An arginine projects from a helix of the target, the regulatory protein RecX from Dialister, offering a partner both a charged tip and a long hydrocarbon stem. Around it lie other basic residues and several nonpolar ones.

The target's sequence: MAYYQNRTKKTERSCYEAALHLLKYRGQSEMEMRRKLKERNYGEKDIEDTLKKLMHYGYVDDESLAEDVFRSFRSRRCYGNNYILQKMKARGLPCPYRIPEEEERDNAFRVLAGRAKVMPSILKNYRKAAAFLLRRGFSSSVIHSALAEAGVEDEFPNW

The starting design, an 80-residue minibinder: MSDTEEFFKTMKKKIKEEPSESAAKLVRVLERFEKEGKLNDDIFEKILNKLLEKFGGYYSGLSGYSEEEIEELIEKIIKE

That arginine is the target's Arg115, and the binder meets it with Glu45 and Leu48 of helix 3 and Tyr58 of a loop. The binder's helix 1 lies along the target's Val118, Met119, Pro120 and Ser121. Each step mutates the binder and compares the variant with the running best. All structures and binding effects here are computed, and it would take experiments to confirm them.

In helix 1, Glu6 rests against the target's Met119, Pro120 and Ser121 and hydrogen-bonds to that serine's backbone and side chain. What does Glu6→Leu do?

Prediction: Binding is expected to stay about the same, so the running best stands. Leu6 touches only Pro120, while the binder's Asp3 picks up a hydrogen bond to Ser121, which may offset the loss.

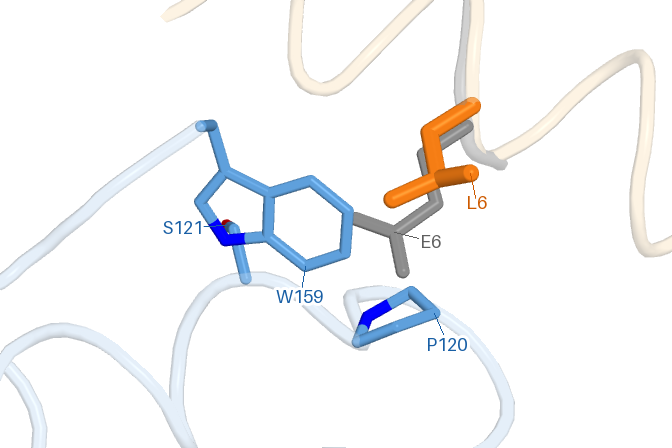
Glu6→Leu near target Pro120 and Ser121, with the old side chain gray, the new one orange and target residues blue. Throughout, dashed lines are the polar contacts of just the one model drawn; the description keeps to bonds found in a majority of the models.

Tyr58 lies against the target's Arg115 and Val118. How does a larger ring, Tyr58→Trp, fare in this loop?

Prediction: The variant is far less likely to bind, by the model. No reliable pose emerges, so it is only an inference that tryptophan is too bulky for the space.

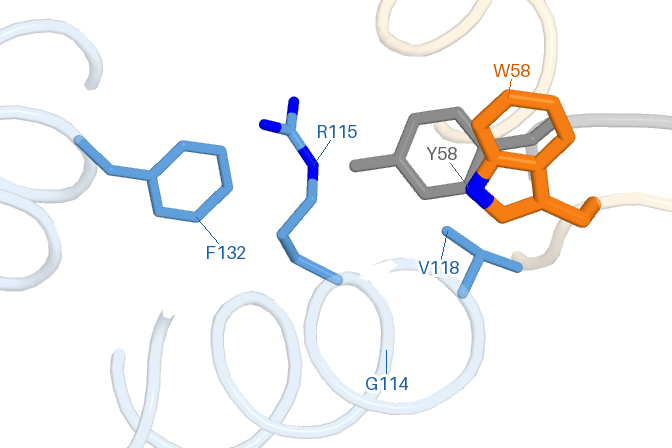
Tyr58→Trp beside target Arg115, Val118 and Phe132.

Lys14 in helix 1 grazes the target's Lys117, and Glu45 forms salt bridges with its Arg115 and Arg135. What follows from Lys14→Gln with Glu45→Trp?

Prediction: The predicted effect is negative. Gln14 hydrogen-bonds to the backbone of Lys117, and Trp45 leans on the target's Arg115 and Met119. Losing the glutamate's salt bridges is a plausible cost, though the mutations cannot be judged separately.

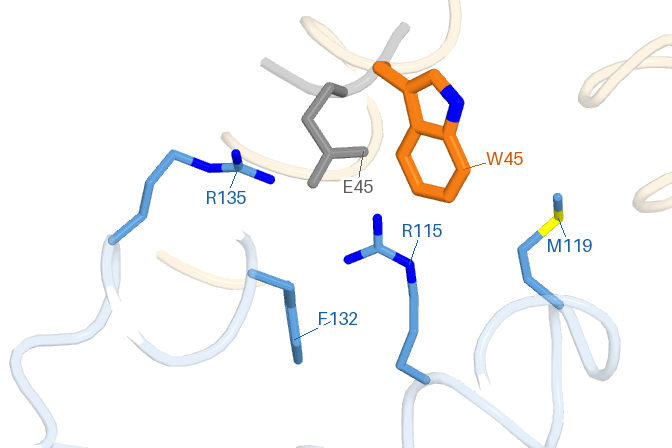
Glu45→Trp among target Arg115, Met119 and Arg135.

Glu53, in helix 3, only brushes the target's Arg76, Tyr79 and Tyr83. What happens with Glu53→Phe?

Prediction: This mutation is predicted to diminish binding greatly, and the binder cannot be placed with confidence. The glutamate's faint contacts do not explain so large a drop, although its charge may suit these basic surroundings.

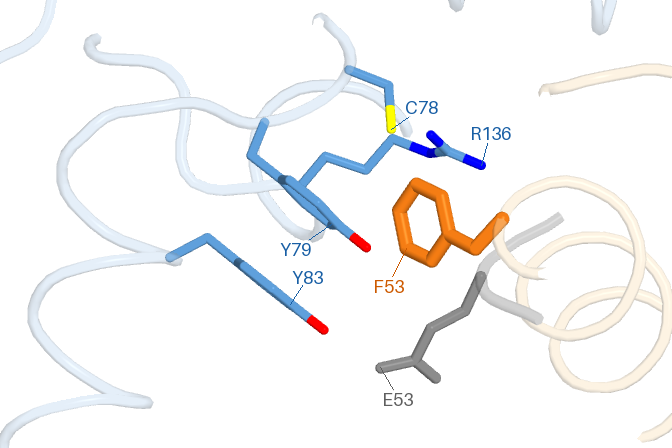
Glu53→Phe near target Tyr79, Tyr83 and Arg136.

Glu6 hydrogen-bonds to the target's Ser121, whereas Lys54 in helix 3 has no lasting partner on the target. What about Glu6→Arg together with Lys54→Arg?

Prediction: By the model, binding becomes far less likely, with no dependable pose. Reversing a charge near a basic surface could cause repulsion, but either mutation may contribute.

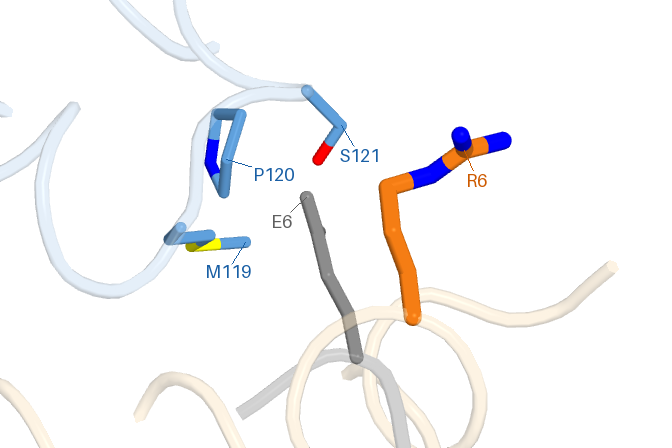
Glu6→Arg beside target Met119, Pro120 and Ser121.

Suppose that same glutamate, lying along the target's Met119, Pro120 and Ser121, is shortened by one carbon. What comes of Glu6→Asp?

Prediction: The mutation is predicted to boost binding, and it enters the running best. Asp6 lets go of Pro120 but keeps Met119 and the hydrogen bonds to Ser121, while the binder's Asn49 gains a hydrogen bond to the target's Arg115. A shorter side chain may give up less freedom in making the same bonds.

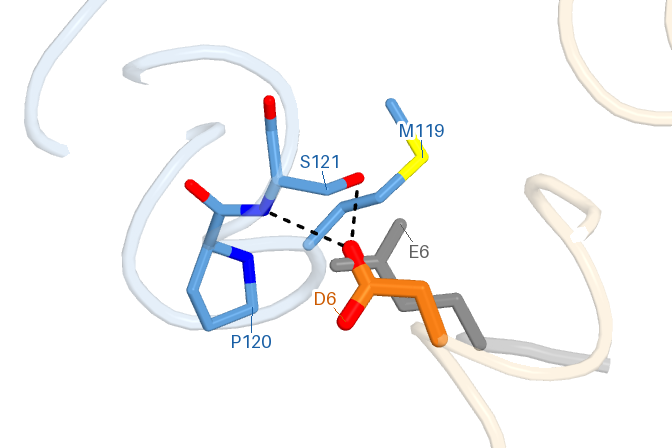
Glu6→Asp beside target Met119, Pro120 and Ser121.

Tyr58 now hydrogen-bonds to the target's Arg115, besides pressing against it and Val118. How does Tyr58→Leu compare?

Prediction: The predicted effect is strongly negative, and the complex has no trustworthy arrangement. Leucine is nonpolar but lacks both the flat ring and the hydroxyl, which suggests that hydrophobic character alone is insufficient here.

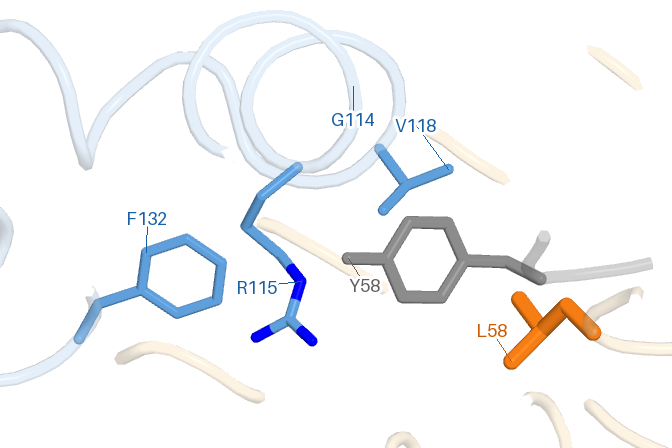
Tyr58→Leu beside target Arg115, Val118 and Phe132.

Asn49, in helix 3, hydrogen-bonds to the target's Arg115 and Arg136. Where does Asn49→Asp lead?

Prediction: This variant is more likely to bind, by the model, and becomes the running best. Asp49 forms salt bridges with the target's Arg115 and Arg135. Asparagine and aspartate are nearly the same shape, so the gain probably comes from placing a negative charge among arginines.

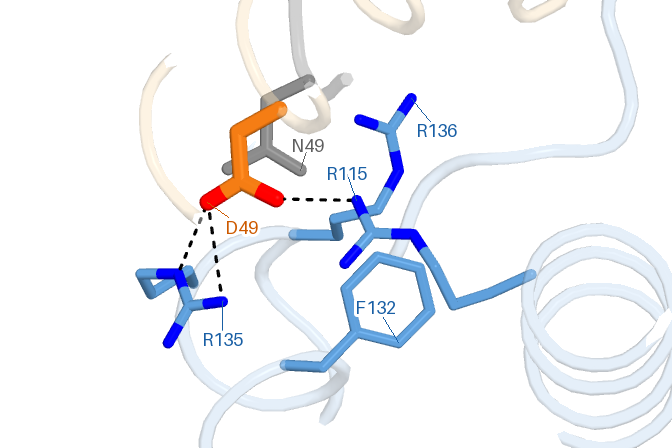
Asn49→Asp among target Arg115, Arg135 and Arg136.

Glu45 now pairs with the target's Arg135, and Tyr58 still meets its Arg115 and Val118. What results from Glu45→Trp plus Tyr58→Gln?

Prediction: Together they are predicted to diminish binding sharply, leaving no credible pose. Removing both a salt bridge and the tyrosine ring could account for this, in unknown shares.

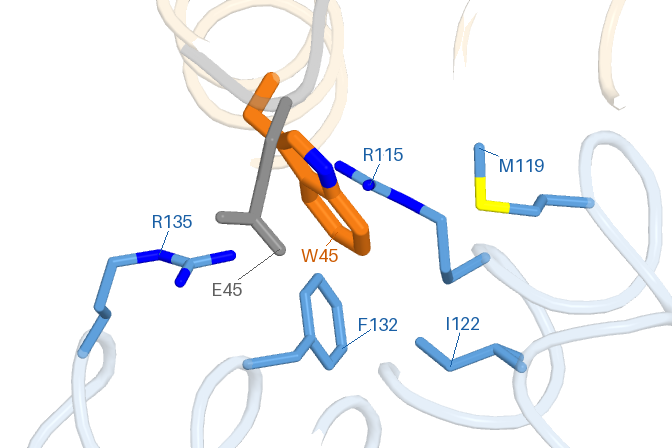
Glu45→Trp near target Arg115, Phe132 and Arg135.

Asp6 touches the target's Met119 and hydrogen-bonds to its Ser121. What does Asp6→Tyr bring?

Prediction: Binding is less likely, by the model. Tyr6 rests on the target's Pro120 without the serine bonds, and the binder's Thr10 and Met11 lose touch with the target's Val118. The large ring may unsettle the seating of helix 1.

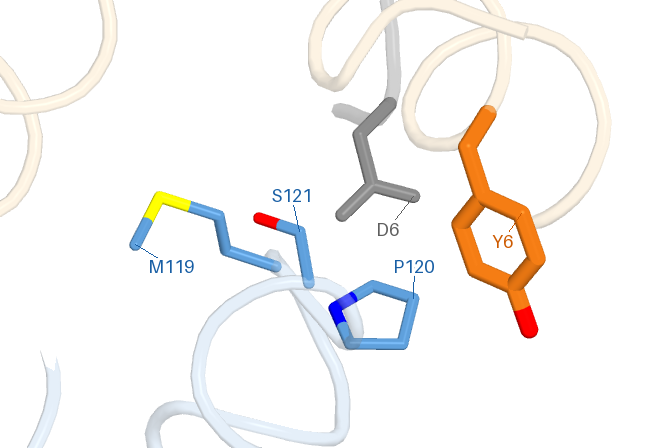
Asp6→Tyr beside target Met119, Pro120 and Ser121.

In the running best, Leu52 of helix 3 sits against the target's Phe132 and Arg136. What is the effect of Leu52→Met?

Prediction: The predicted effect is negative. Met52 merely skims the target's Arg76 and Arg136 and no longer lies on Phe132. Branched leucine seems to fit this spot more snugly than a flexible, unbranched chain.

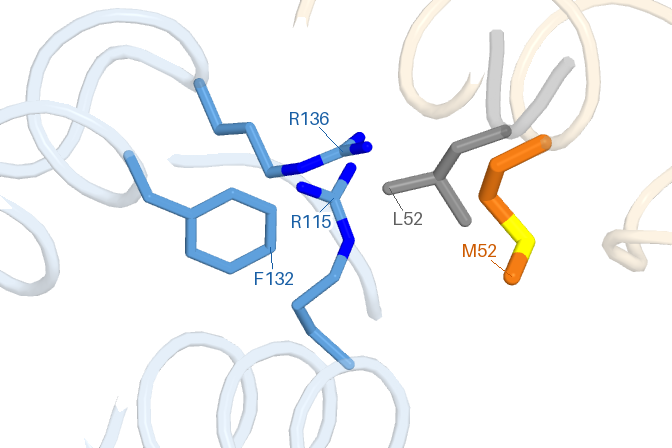
Leu52→Met near target Arg115, Phe132 and Arg136.

Asp49 bridges the target's Arg115 and Arg135, while Tyr58 covers its Arg115 and Val118. How do Asp49→Asn and Tyr58→Gly fare together?

Prediction: The model makes this variant far less likely to bind and finds no reliable pose. Asparagine has already ranked below aspartate here, and glycine probably adds to the cost by removing the ring and loosening the loop.

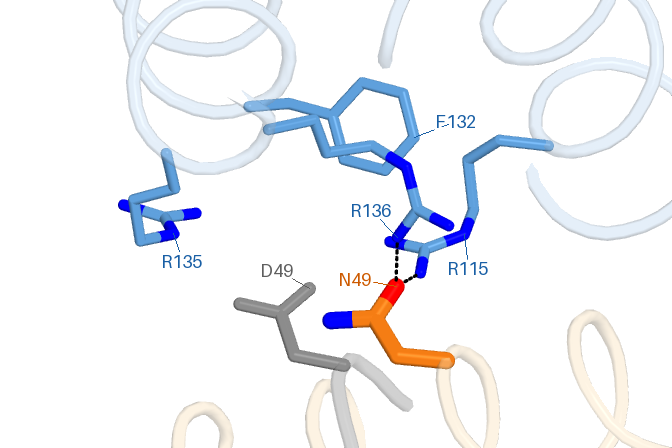
Asp49→Asn among target Arg115, Arg135 and Arg136.

Asp6 holds the target's Ser121, and Phe44 in helix 3 just reaches its Met119. What if Asp6→Tyr comes with Phe44→Val?

Prediction: The predicted effect is about neutral, and the running best is unchanged. Tyr6 lies against Ser121, the binder's Asp3 hydrogen-bonds to that serine, and Val44 makes no consistent contact. Helix 1 keeps its hold on the target's Val118 this time, so the smaller valine may help accommodate the tyrosine, though the contacts do not show how.

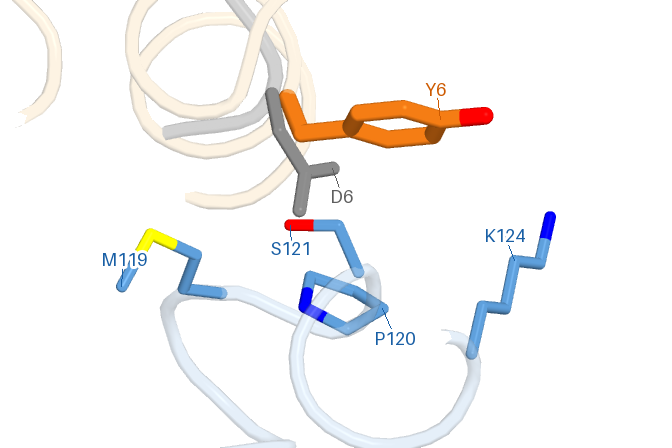
Asp6→Tyr near target Pro120, Ser121 and Lys124.

Glu53 now forms a salt bridge with the target's Lys87, and Phe44 still grazes its Met119. What do Phe44→Leu and Glu53→Asp do?

Prediction: The predicted effect is positive, and both mutations join the running best. Leu44 remains at the fringe of Met119. Asp53 trades Lys87 for a salt bridge with the target's Arg136 and a hydrogen bond to its Tyr79, and the backbones of the binder's Leu52 and Asp53 bond to the target's Arg76. These contacts point toward the aspartate, but this step does not isolate it.

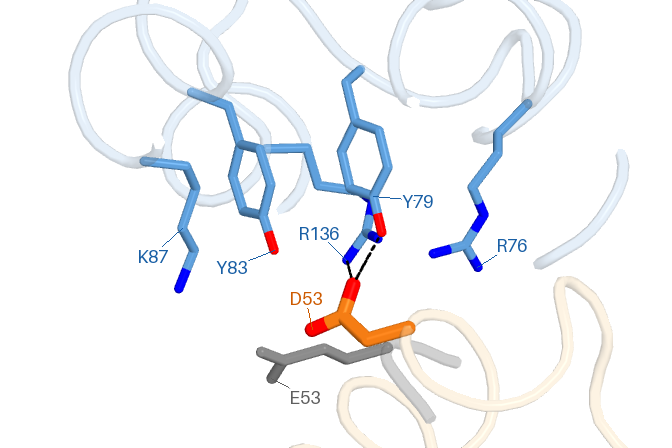
Glu53→Asp among target Arg76, Tyr79, Lys87 and Arg136.

Lys14 makes only glancing contact with the target's Lys117. What happens when Lys14→Asp reverses its charge?

Prediction: Modelled binding is essentially unchanged, so lysine stays. Asp14 hardly reaches Lys117 either, and is presumably too peripheral for its charge to matter much.

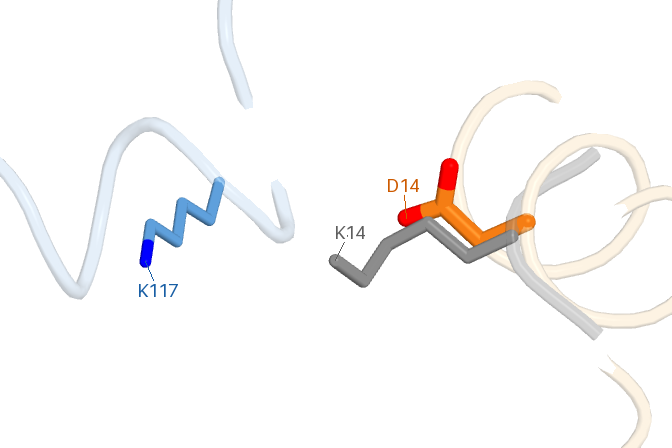
Lys14→Asp near target Lys117.

Asp53 engages the target's Arg76, Tyr79 and Arg136. How does Asp53→His compare?

Prediction: Histidine is predicted to diminish binding. It lies against Arg76 and Tyr79 and hydrogen-bonds to them, but this position's salt bridge to Arg136 is gone, and the binder's Leu52 leaves the target's Phe132. A small acid appears to be worth more here than the ring's added contact.

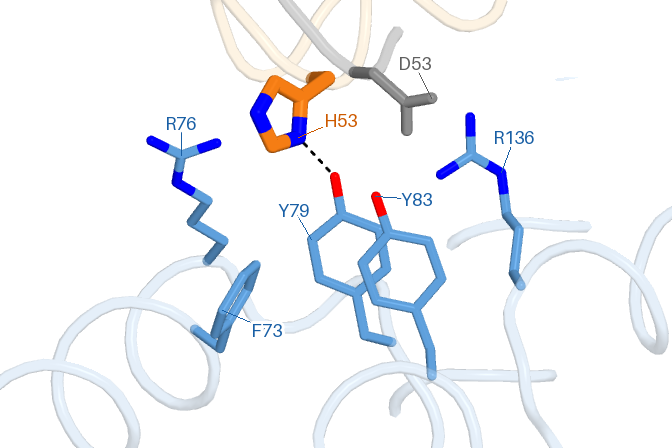
Asp53→His among target Arg76, Tyr79 and Arg136.

Asp49 and Tyr58 share the target's Arg115, the former also pairing with Arg135 and the latter touching Val118. What comes of Asp49→Gly with Tyr58→Leu?

Prediction: The predicted effect is large and negative. Gly49 scarcely meets the target's Arg115 and Arg136, and Leu58 retains only Val118. Both positions give up their hold on Arg115, a likely cause, and leucine alone has already shown a large predicted cost.

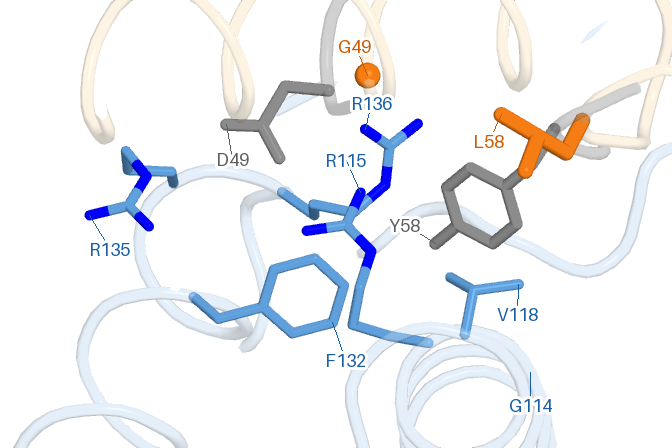
Tyr58→Leu and Asp49→Gly around target Arg115, Val118 and Arg135.

The best design overall carries Glu6→Asp, Phe44→Leu, Asn49→Asp and Glu53→Asp. By the model, it is far more likely to bind than the start, and its interface is predicted with confidence.

Its sequence: MSDTEDFFKTMKKKIKEEPSESAAKLVRVLERFEKEGKLNDDILEKILDKLLDKFGGYYSGLSGYSEEEIEELIEKIIKE

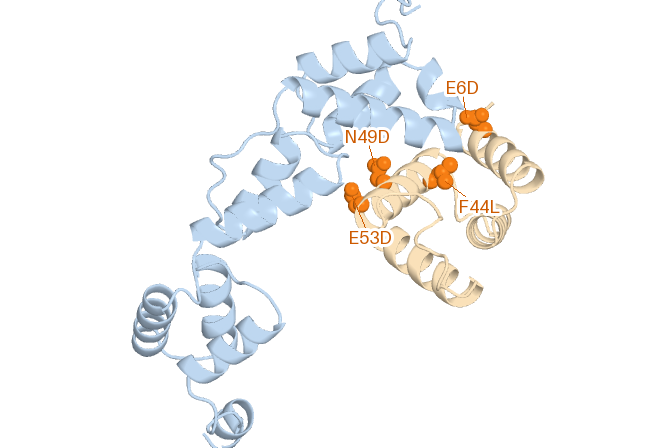
The whole final complex, with the target pale blue, the binder pale orange and the side chains that differ from the start as orange spheres.

What, then, does this target want from a binder? The predictions favor acids on helix 3 facing the target's arginines: Glu45 toward Arg135, Asp49 between Arg115 and Arg135, and Asp53 toward Arg136 and Tyr79. Among these acids, the binder's Leu48 lies along the target's Arg115 and Leu52 covers its Phe132, where leucine is preferred to methionine. In the loop they favor Tyr58, whose ring and hydroxyl suit the target's Arg115 and Val118; every variant replacing it ranks far lower.

On helix 1, the predictions favor a short acid, Asp6, at the target's Ser121. Nearby, the binder's Asp3 pairs with the target's Lys128, and the binder's Phe7, Thr10 and Met11 gather around the target's Val118, though no step tests those positions. Binder positions 14 and 44 look peripheral and more tolerant. The predictions argue against trading the interface acids for rings or positive charges, and against surrendering the hold on the target's Arg115.